A methionine on a helix of the target, with a phenylalanine right beside it, stands out in a site otherwise rich in polar and charged side chains. The target is a PIN domain-containing protein from Bacillota, possibly just one domain of it, and the binder is a helical minibinder of 78 residues.

Target sequence: MSGVLLDTNIAVDFLRSQRKSRPKNEKAVFDQQSAVTLIEQLIQDDRDILFSVVTLKELLQYPYISCEEEERINKILPMFSTVLPLDERIGRIAALYSRESAEYREKHIEDCYIAATAAAYRLPLYTKNPKDFEYVKDPSLNIVVPYDYRRANGI

Starting binder sequence: EDLKLILDFYKNPDKYNRKSLKEVLKELDKLKEELEKKLGPEIKEISSLLIRQFFLEAVEEGKKEVTIDELVEWIKKQ

Here is the predicted structure of the unmutated complex.
């Protein structure tokens, strides 16, 4: 049984699908339904659903985050997923990625650590935006785009 | 067709873990199949998001039970 590391943008789509409000446009409907379908399938297939602790930080960091949203994050995600910590091995991989790209030394620090986490655990990294990881020079890292509104709709 | 399990999940999500969530998903798949039979092929794909909205409204209204016929009629009004 293999695991999948989900990027922050998939977590956002899933959490949005858990709100009481309805999605407001076709893209939001597609993205939220796609995230739900992905997570339901992973649960049914007994696959580990993993997030980096960096994703947790990104979900919780907004100064205007509501108590309702924070509670949703803290109660819903642990029902089906595990948050992976940062450790020394991940730090060493992130340092290597940052040596190879100024973008990771100066900006996009979260993406660097998420990629390093996937590499350290040998997990496929599921993301909606593979360009966030275009500066990673690690051929062993498997980037997967599990859904894309534009591709599904011929845009 | 055990809508009680699905309704309980939406009332008390904190009671559920990976194993019990799998059972909810199995019941949801059964419900989707039955809805397709009752609504026919002309109806748009029945999604988990649509069904979720029905159950969230039922919980907010304090309903103790819901039936598939109520869900069918609700879907037709959307």
């Amino acid at each position: 049984m293999s695991g999948v590391l989900l990027d922050t943008n998939i977590a956002v789509d899933f959490l949005r699908s858990q709100r009481k409000s309805r999605p407001k446009n076709e893209k939001a409907v597609f993205d939220q339904q796609s995230a739900v379908t992905l997570i339901e399938q992973l649960i049914q297939d007994d696959r580990d659903i993993l997030f980096s602790v960096v994703t947790l930080k990104e979900l919780l960091q907004y100064p205007y985050i509501s108590c309702e949203e924070e509670e949703r994050i803290n109660k819903i995600l642990p029902m089906f997923s595990t948050v992976l910590p940062l450790d020394e091995r991940i730090g060493r991989i992130a340092a290597l990625y940052s040596r190879e790209s100024a973008e990771y030394r100066e900006k996009h620090i979260e993406d660097c650590y998420i990629a390093a986490t996937a590499a350290a655990y040998r997990l496929p990294l599921y993301t909606k935006n593979p360009k966030d990881f275009e500066y990673v020079k690690d051929p062993s890292l498997n980037i997967v785009v599990p859904y894309d509104y534009r591709r599904a709709n011929g845009i | 067709e055990d809508l009680k399990l699905i309704l309980d999940f939406y009332k008390n999500p904190d009671k559920y873990n990976r194993k019990s969530l799998k059972e909810v998903l199995k019941e949801l798949d059964k419900l989707k199949e039955e809805l397709e039979k009752k609504l026919g092929p002309e109806i748009k794909e029945i999604s988990s998001l649509l069904i979720r909205q029905f159950f969230l409204e039922a919980v907010e209204e304090g309903k103790k039970e819901v039936t598939i016929d109520e869900l069918v009629e609700w879907i037709k009004k959307q």

At the start, the binder's Phe9 and Leu21 rest against that methionine, Met79. The binder's second helix runs past target Glu40, Ile43 and Gln44, while its third reaches target Ser17, Gln18, Arg22 and Gln33. All structures and binding outcomes here are computational estimates, and none has been measured. Each mutant is compared with the incumbent, the best design so far.

What does changing binder leucine 25 to isoleucine do to binding? It greatly enhances predicted binding, and this mutant becomes the incumbent. Both side chains sit on the second helix against target Glu40, Ile43 and Gln44, so the gain may come from how the differently branched isoleucine seats the binder. Contacts shift elsewhere too: binder Ile46 meets target Val29, and binder Ser48 trades its hydrogen bond with target Glu40 for a backbone one with Gln33.

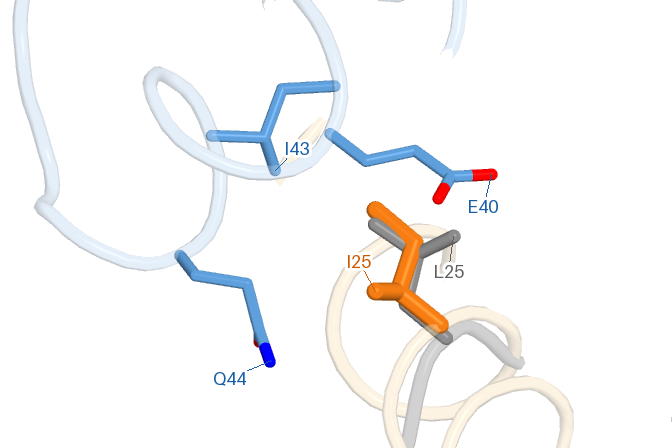
Leucine 25 to isoleucine, with the old side chain gray, the new one orange, and target Glu40, Ile43 and Gln44 blue. Each close-up shows one of several predicted models, with close polar atoms joined by dashes; some don't hold up in repeat predictions, and the text doesn't count them.

What is your call on binder leucine 21 to glutamate: keep, cut or indifferent? Cut; predicted binding worsens sharply. Leu21, on the second helix, lies against target Met79, whereas the mutant cannot be placed on the target with any confidence. A likely reason is the cost of pressing a charge against a nonpolar surface.

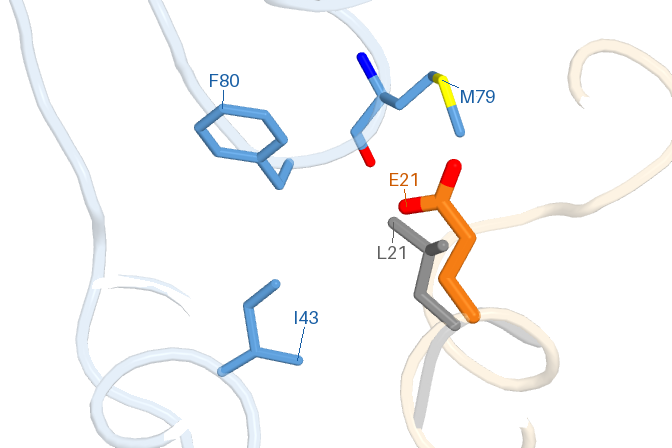
Leucine 21 to glutamate, laid onto the earlier design's pose beside target Ile43, Met79 and Phe80.

Which binds more tightly, the incumbent or a mutant taking arginine 52 to glutamate? The incumbent, by a wide predicted margin. From the third helix, Arg52 hydrogen-bonds to the backbone of target Ser17 and Gln18. Glutamate still bonds with Gln18 but lets go of Ser17, and binder Ser48 loses touch with target Val36. The missing backbone bond may be part of the cost.

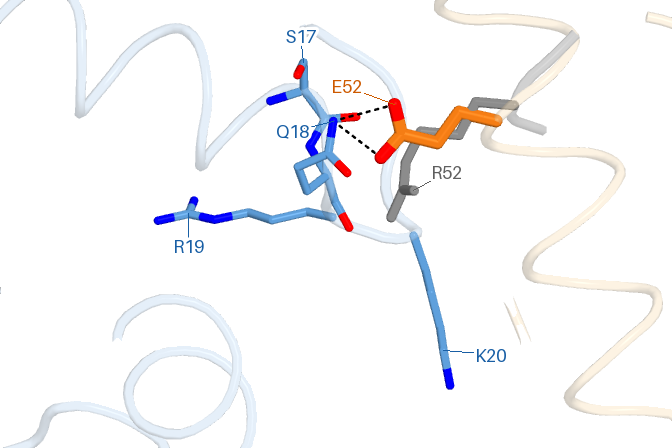
Arginine 52 to glutamate, with target Ser17, Gln18, Arg19 and Lys20.

Would binder leucine 49 to tyrosine be worth keeping? No, modelled binding declines steeply. This third-helix leucine nestles among target Ser17, Pro23, Val29 and Gln32. Tyrosine lies against Arg22 and Pro23 instead, and binder Ser48 again parts from target Val36. The long, flat ring seems a poor fit for the hollow that leucine fills.

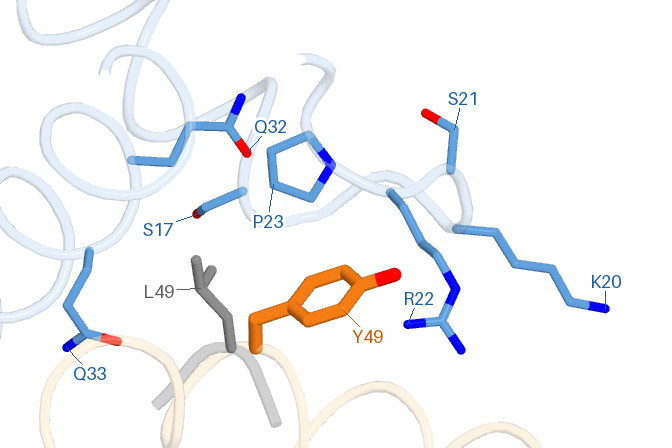
Leucine 49 to tyrosine, with target residues including Ser17, Arg22, Pro23 and Gln32.

How does binder glutamate 45 to aspartate affect binding? It is predicted to impair it. Glu45, on the third helix, only grazes target Val29 and Gln33. The shorter aspartate makes no lasting contact, and the contact between binder Ser48 and target Val36 disappears. Aspartate is also a poorer helix former, which may matter more than its reach.

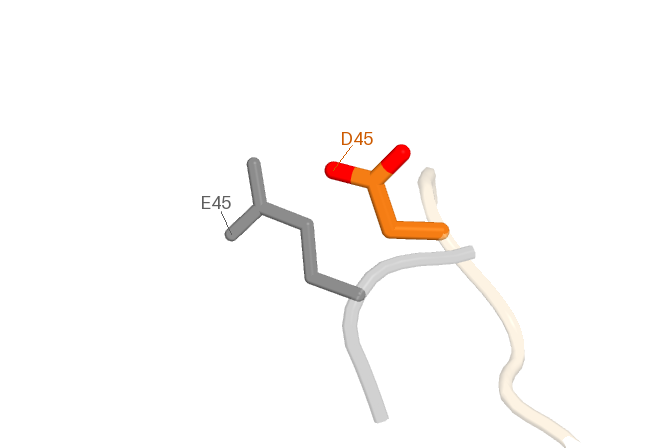
Glutamate 45 to aspartate, with no target residue close enough to draw.

Should binder leucine 21 to lysine be kept, cut or treated with indifference? Cut; computed binding is far worse. Where leucine leans on target Met79, lysine leaves the complex without a reliable modelled arrangement. Since both charges fare badly here, the position probably needs a nonpolar side chain.

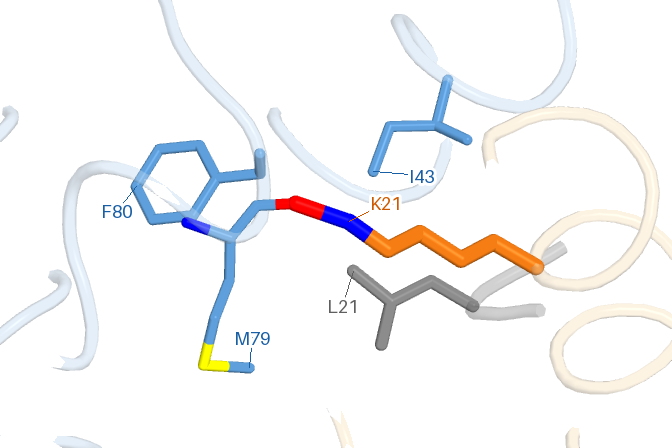
Leucine 21 to lysine, with target Ile43, Met79 and Phe80.

Set binder serine 47 to alanine against the incumbent: which holds the target more tightly? The mutant is predicted to, and it takes over as incumbent. Ser47 merely brushes target Gln33, while Ala47 hydrogen-bonds to it through the binder's backbone. Alanine favors helices and may steady this stretch of the third helix in a position to make that bond.

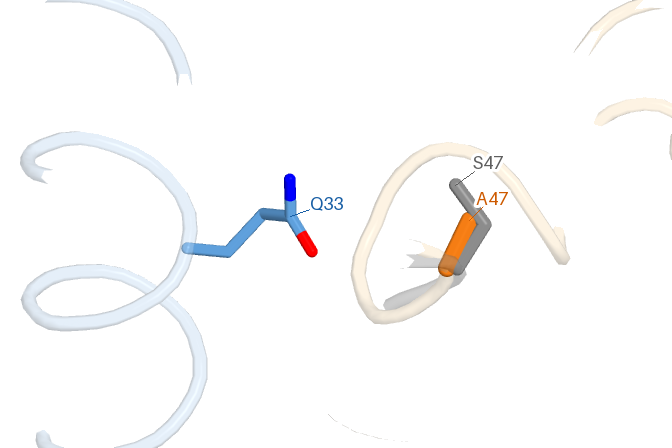
Serine 47 to alanine, with target Gln33.

If binder arginine 52 to asparagine were adopted, would it earn its place? Yes, predicted binding improves, and Asn52 joins Ile25 and Ala47 in the incumbent. Its hydrogen bonds go to the backbone of target Ser17 and Arg19, and it still lies against Gln18, though without arginine's bonds to that residue. Binder Leu49, Leu50 and Leu56 gain contacts with target Pro23, Arg22 and Lys20, respectively. Unlike glutamate, the compact amide can donate hydrogen bonds, and it may let the helix settle closer than arginine does.

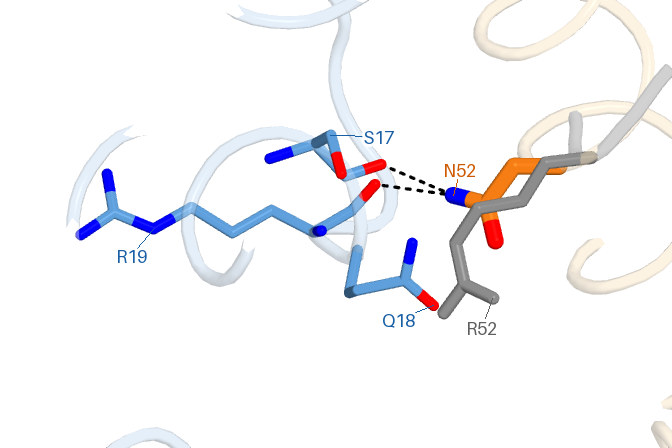
Arginine 52 to asparagine, with target Ser17, Gln18 and Arg19.

What happens to binding on changing binder leucine 50 to tyrosine? Predicted binding is about the same, so the incumbent stays. Either side chain reaches from the third helix to lie along target Arg22, and the ring apparently adds little to what leucine supplies.

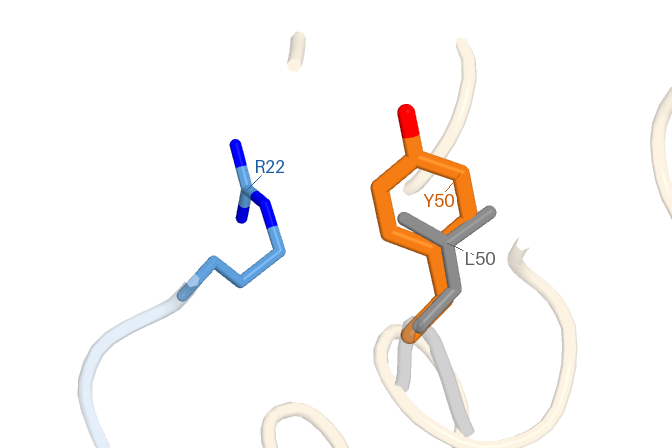
Leucine 50 to tyrosine, with target Arg22.

Keep, cut or indifferent: where does binder glutamate 45 to leucine fall? Indifferent; modelled binding is flat, and glutamate remains. Leucine skims target Val29 and Gln33 just as lightly. The charge thus seems dispensable, and because leucine and glutamate both suit helices, the result fits the idea that aspartate unsettles this one.

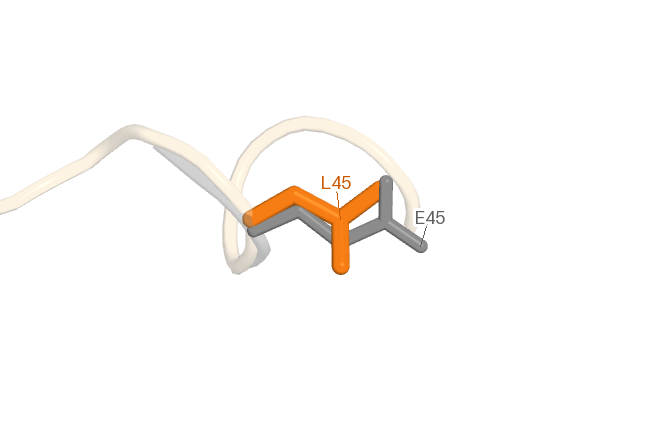
Glutamate 45 to leucine, with no target residue near enough to show.

Between the incumbent and binder lysine 32 to arginine, which binds more tightly? Neither; they look equivalent in the prediction, and lysine stays. Both form a salt bridge from the second helix to target Glu40, so either positive group seems to serve. An added hydrogen bond from binder Arg18 to the backbone of target Leu42 brings no evident benefit.

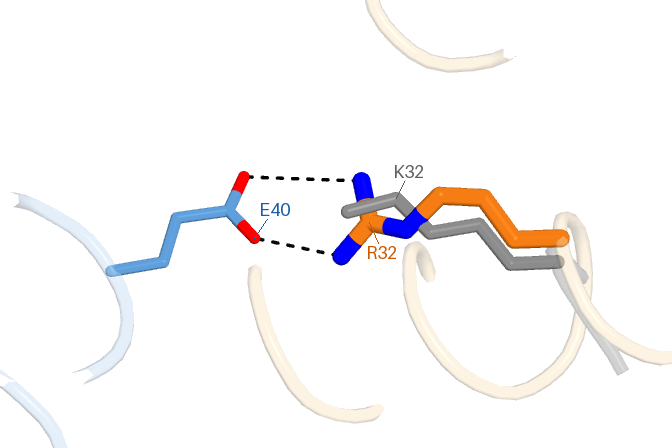
Lysine 32 to arginine, with target Glu40.

Is binder leucine 56 to tyrosine worth adopting? No, binding is expected to decline. Leu56, on the third helix, rests on target Lys20. Tyrosine keeps that contact, touches target Gln18 and hydrogen-bonds to its backbone. These added contacts do not explain the decline.

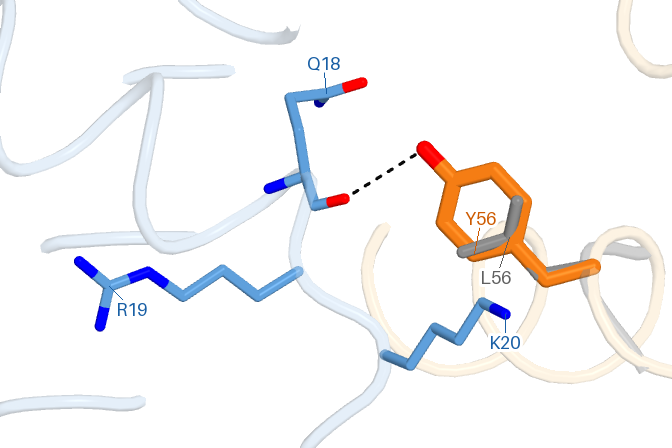
Leucine 56 to tyrosine, with target Gln18, Arg19 and Lys20.

What effect does binder aspartate 14 to serine have? It leaves computed binding essentially unchanged and is not carried forward. In the incumbent this loop aspartate hardly reaches target Lys75, and serine finds no consistent partner, so there is probably little to lose.

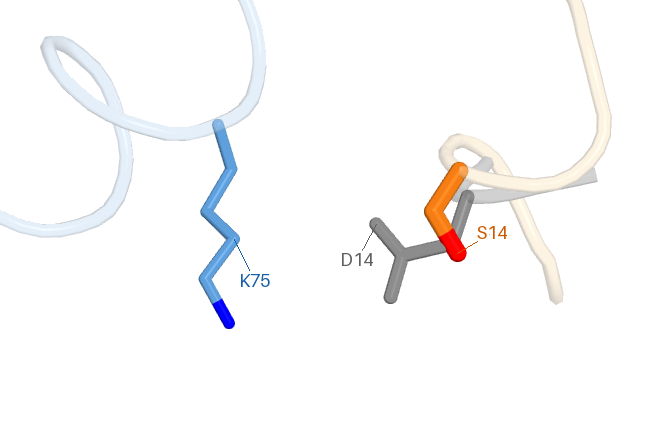
Aspartate 14 to serine, with target Lys75.

Would you keep, cut or shrug at binder serine 48 to leucine? Cut; predicted binding worsens. On the third helix, Ser48 touches target Val36 and bonds to Gln33 through both its backbone and its hydroxyl. Leucine spreads across Gln33, Val36 and Glu40 but cannot make the hydroxyl's bond. Although binder Arg18 and Lys44 gain hydrogen bonds, Ala47 loses its bond to target Gln33 and Leu50 leaves target Arg22, suggesting that the bulk displaces the helix.

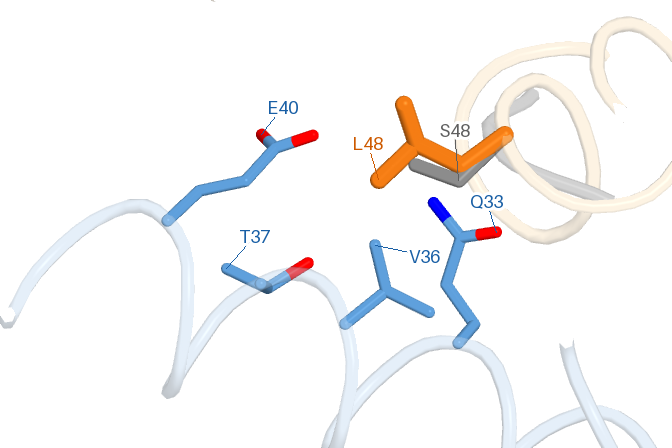
Serine 48 to leucine, with target Gln33, Val36, Thr37 and Glu40.

Compare binder lysine 38 to arginine with the incumbent: does either bind better? Neither is predicted to, and the incumbent stands. This second-helix position has no persistent contact with the target before or after the replacement, which also preserves its charge.

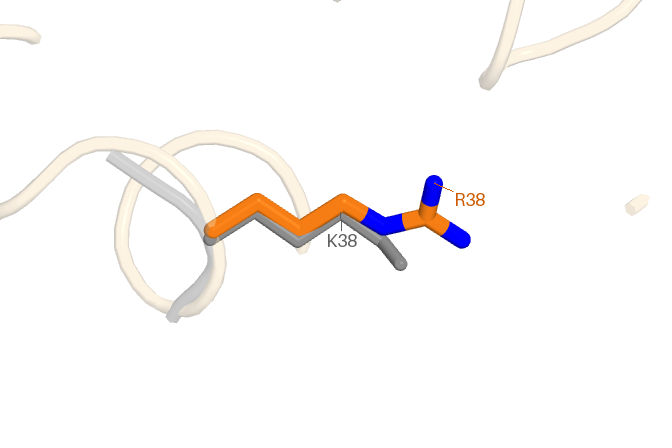
Lysine 38 to arginine, with no target residue close enough to appear.

Would binder glutamine 78 to phenylalanine be a useful replacement? No, modelled binding declines with it. The glutamine at the chain's end scarcely meets target Arg22, while phenylalanine lies against it. Binder Gln53 gains bonds to the backbone of target Lys20 and Ser21, but binder Leu50 loses Arg22. The ring may be competing for that arginine.

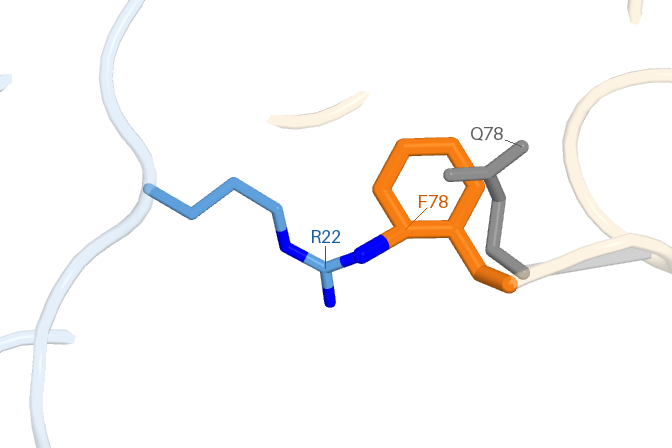
Glutamine 78 to phenylalanine, with target Arg22.

The best design of the series carries leucine 25 to isoleucine, serine 47 to alanine and arginine 52 to asparagine. Its predicted binding is far better than that of the start, and its interface is modelled with confidence.

Final binder sequence: EDLKLILDFYKNPDKYNRKSLKEVIKELDKLKEELEKKLGPEIKEIASLLINQFFLEAVEEGKKEVTIDELVEWIKKQ

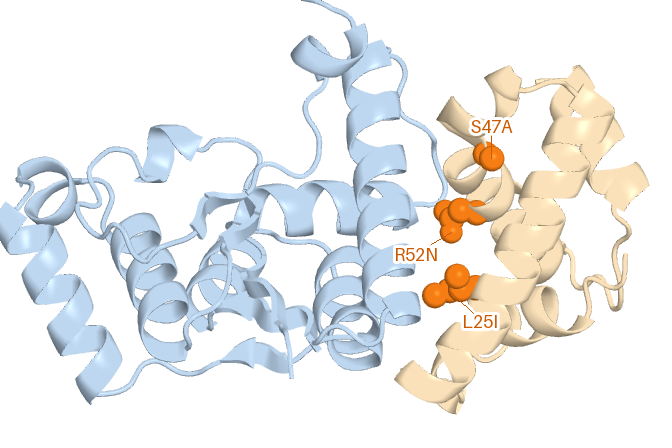
The whole final complex, with the target pale blue, the binder pale orange and the side chains that differ from the start as orange spheres.

Against this target, the predictions favor well-fitted aliphatic side chains on the binder: Leu21 on target Met79, Ile25 against Glu40, Ile43 and Gln44, and Leu49 among Ser17, Pro23, Val29 and Gln32. They favor the binder's small Ala47 and Ser48 beside target Gln33, and a compact hydrogen-bonding Asn52 facing the backbone of target Ser17 and Arg19.

Around these, binder Phe9 touches target Met79, and binder Arg18 bonds to the backbone of target Arg47, Met79 and Phe80. Binder Lys22, Lys32 and Glu60 form salt bridges with target Asp46, Glu40 and Lys20, respectively. Of these supporting positions only 32 is varied, and arginine does about as well there.

The predictions argue against a charge at binder position 21, glutamate at 52, aspartate at 45, leucine at 48, tyrosine at 49 or 56, and phenylalanine at 78. A larger side chain that touches more of this target does not necessarily improve predicted binding.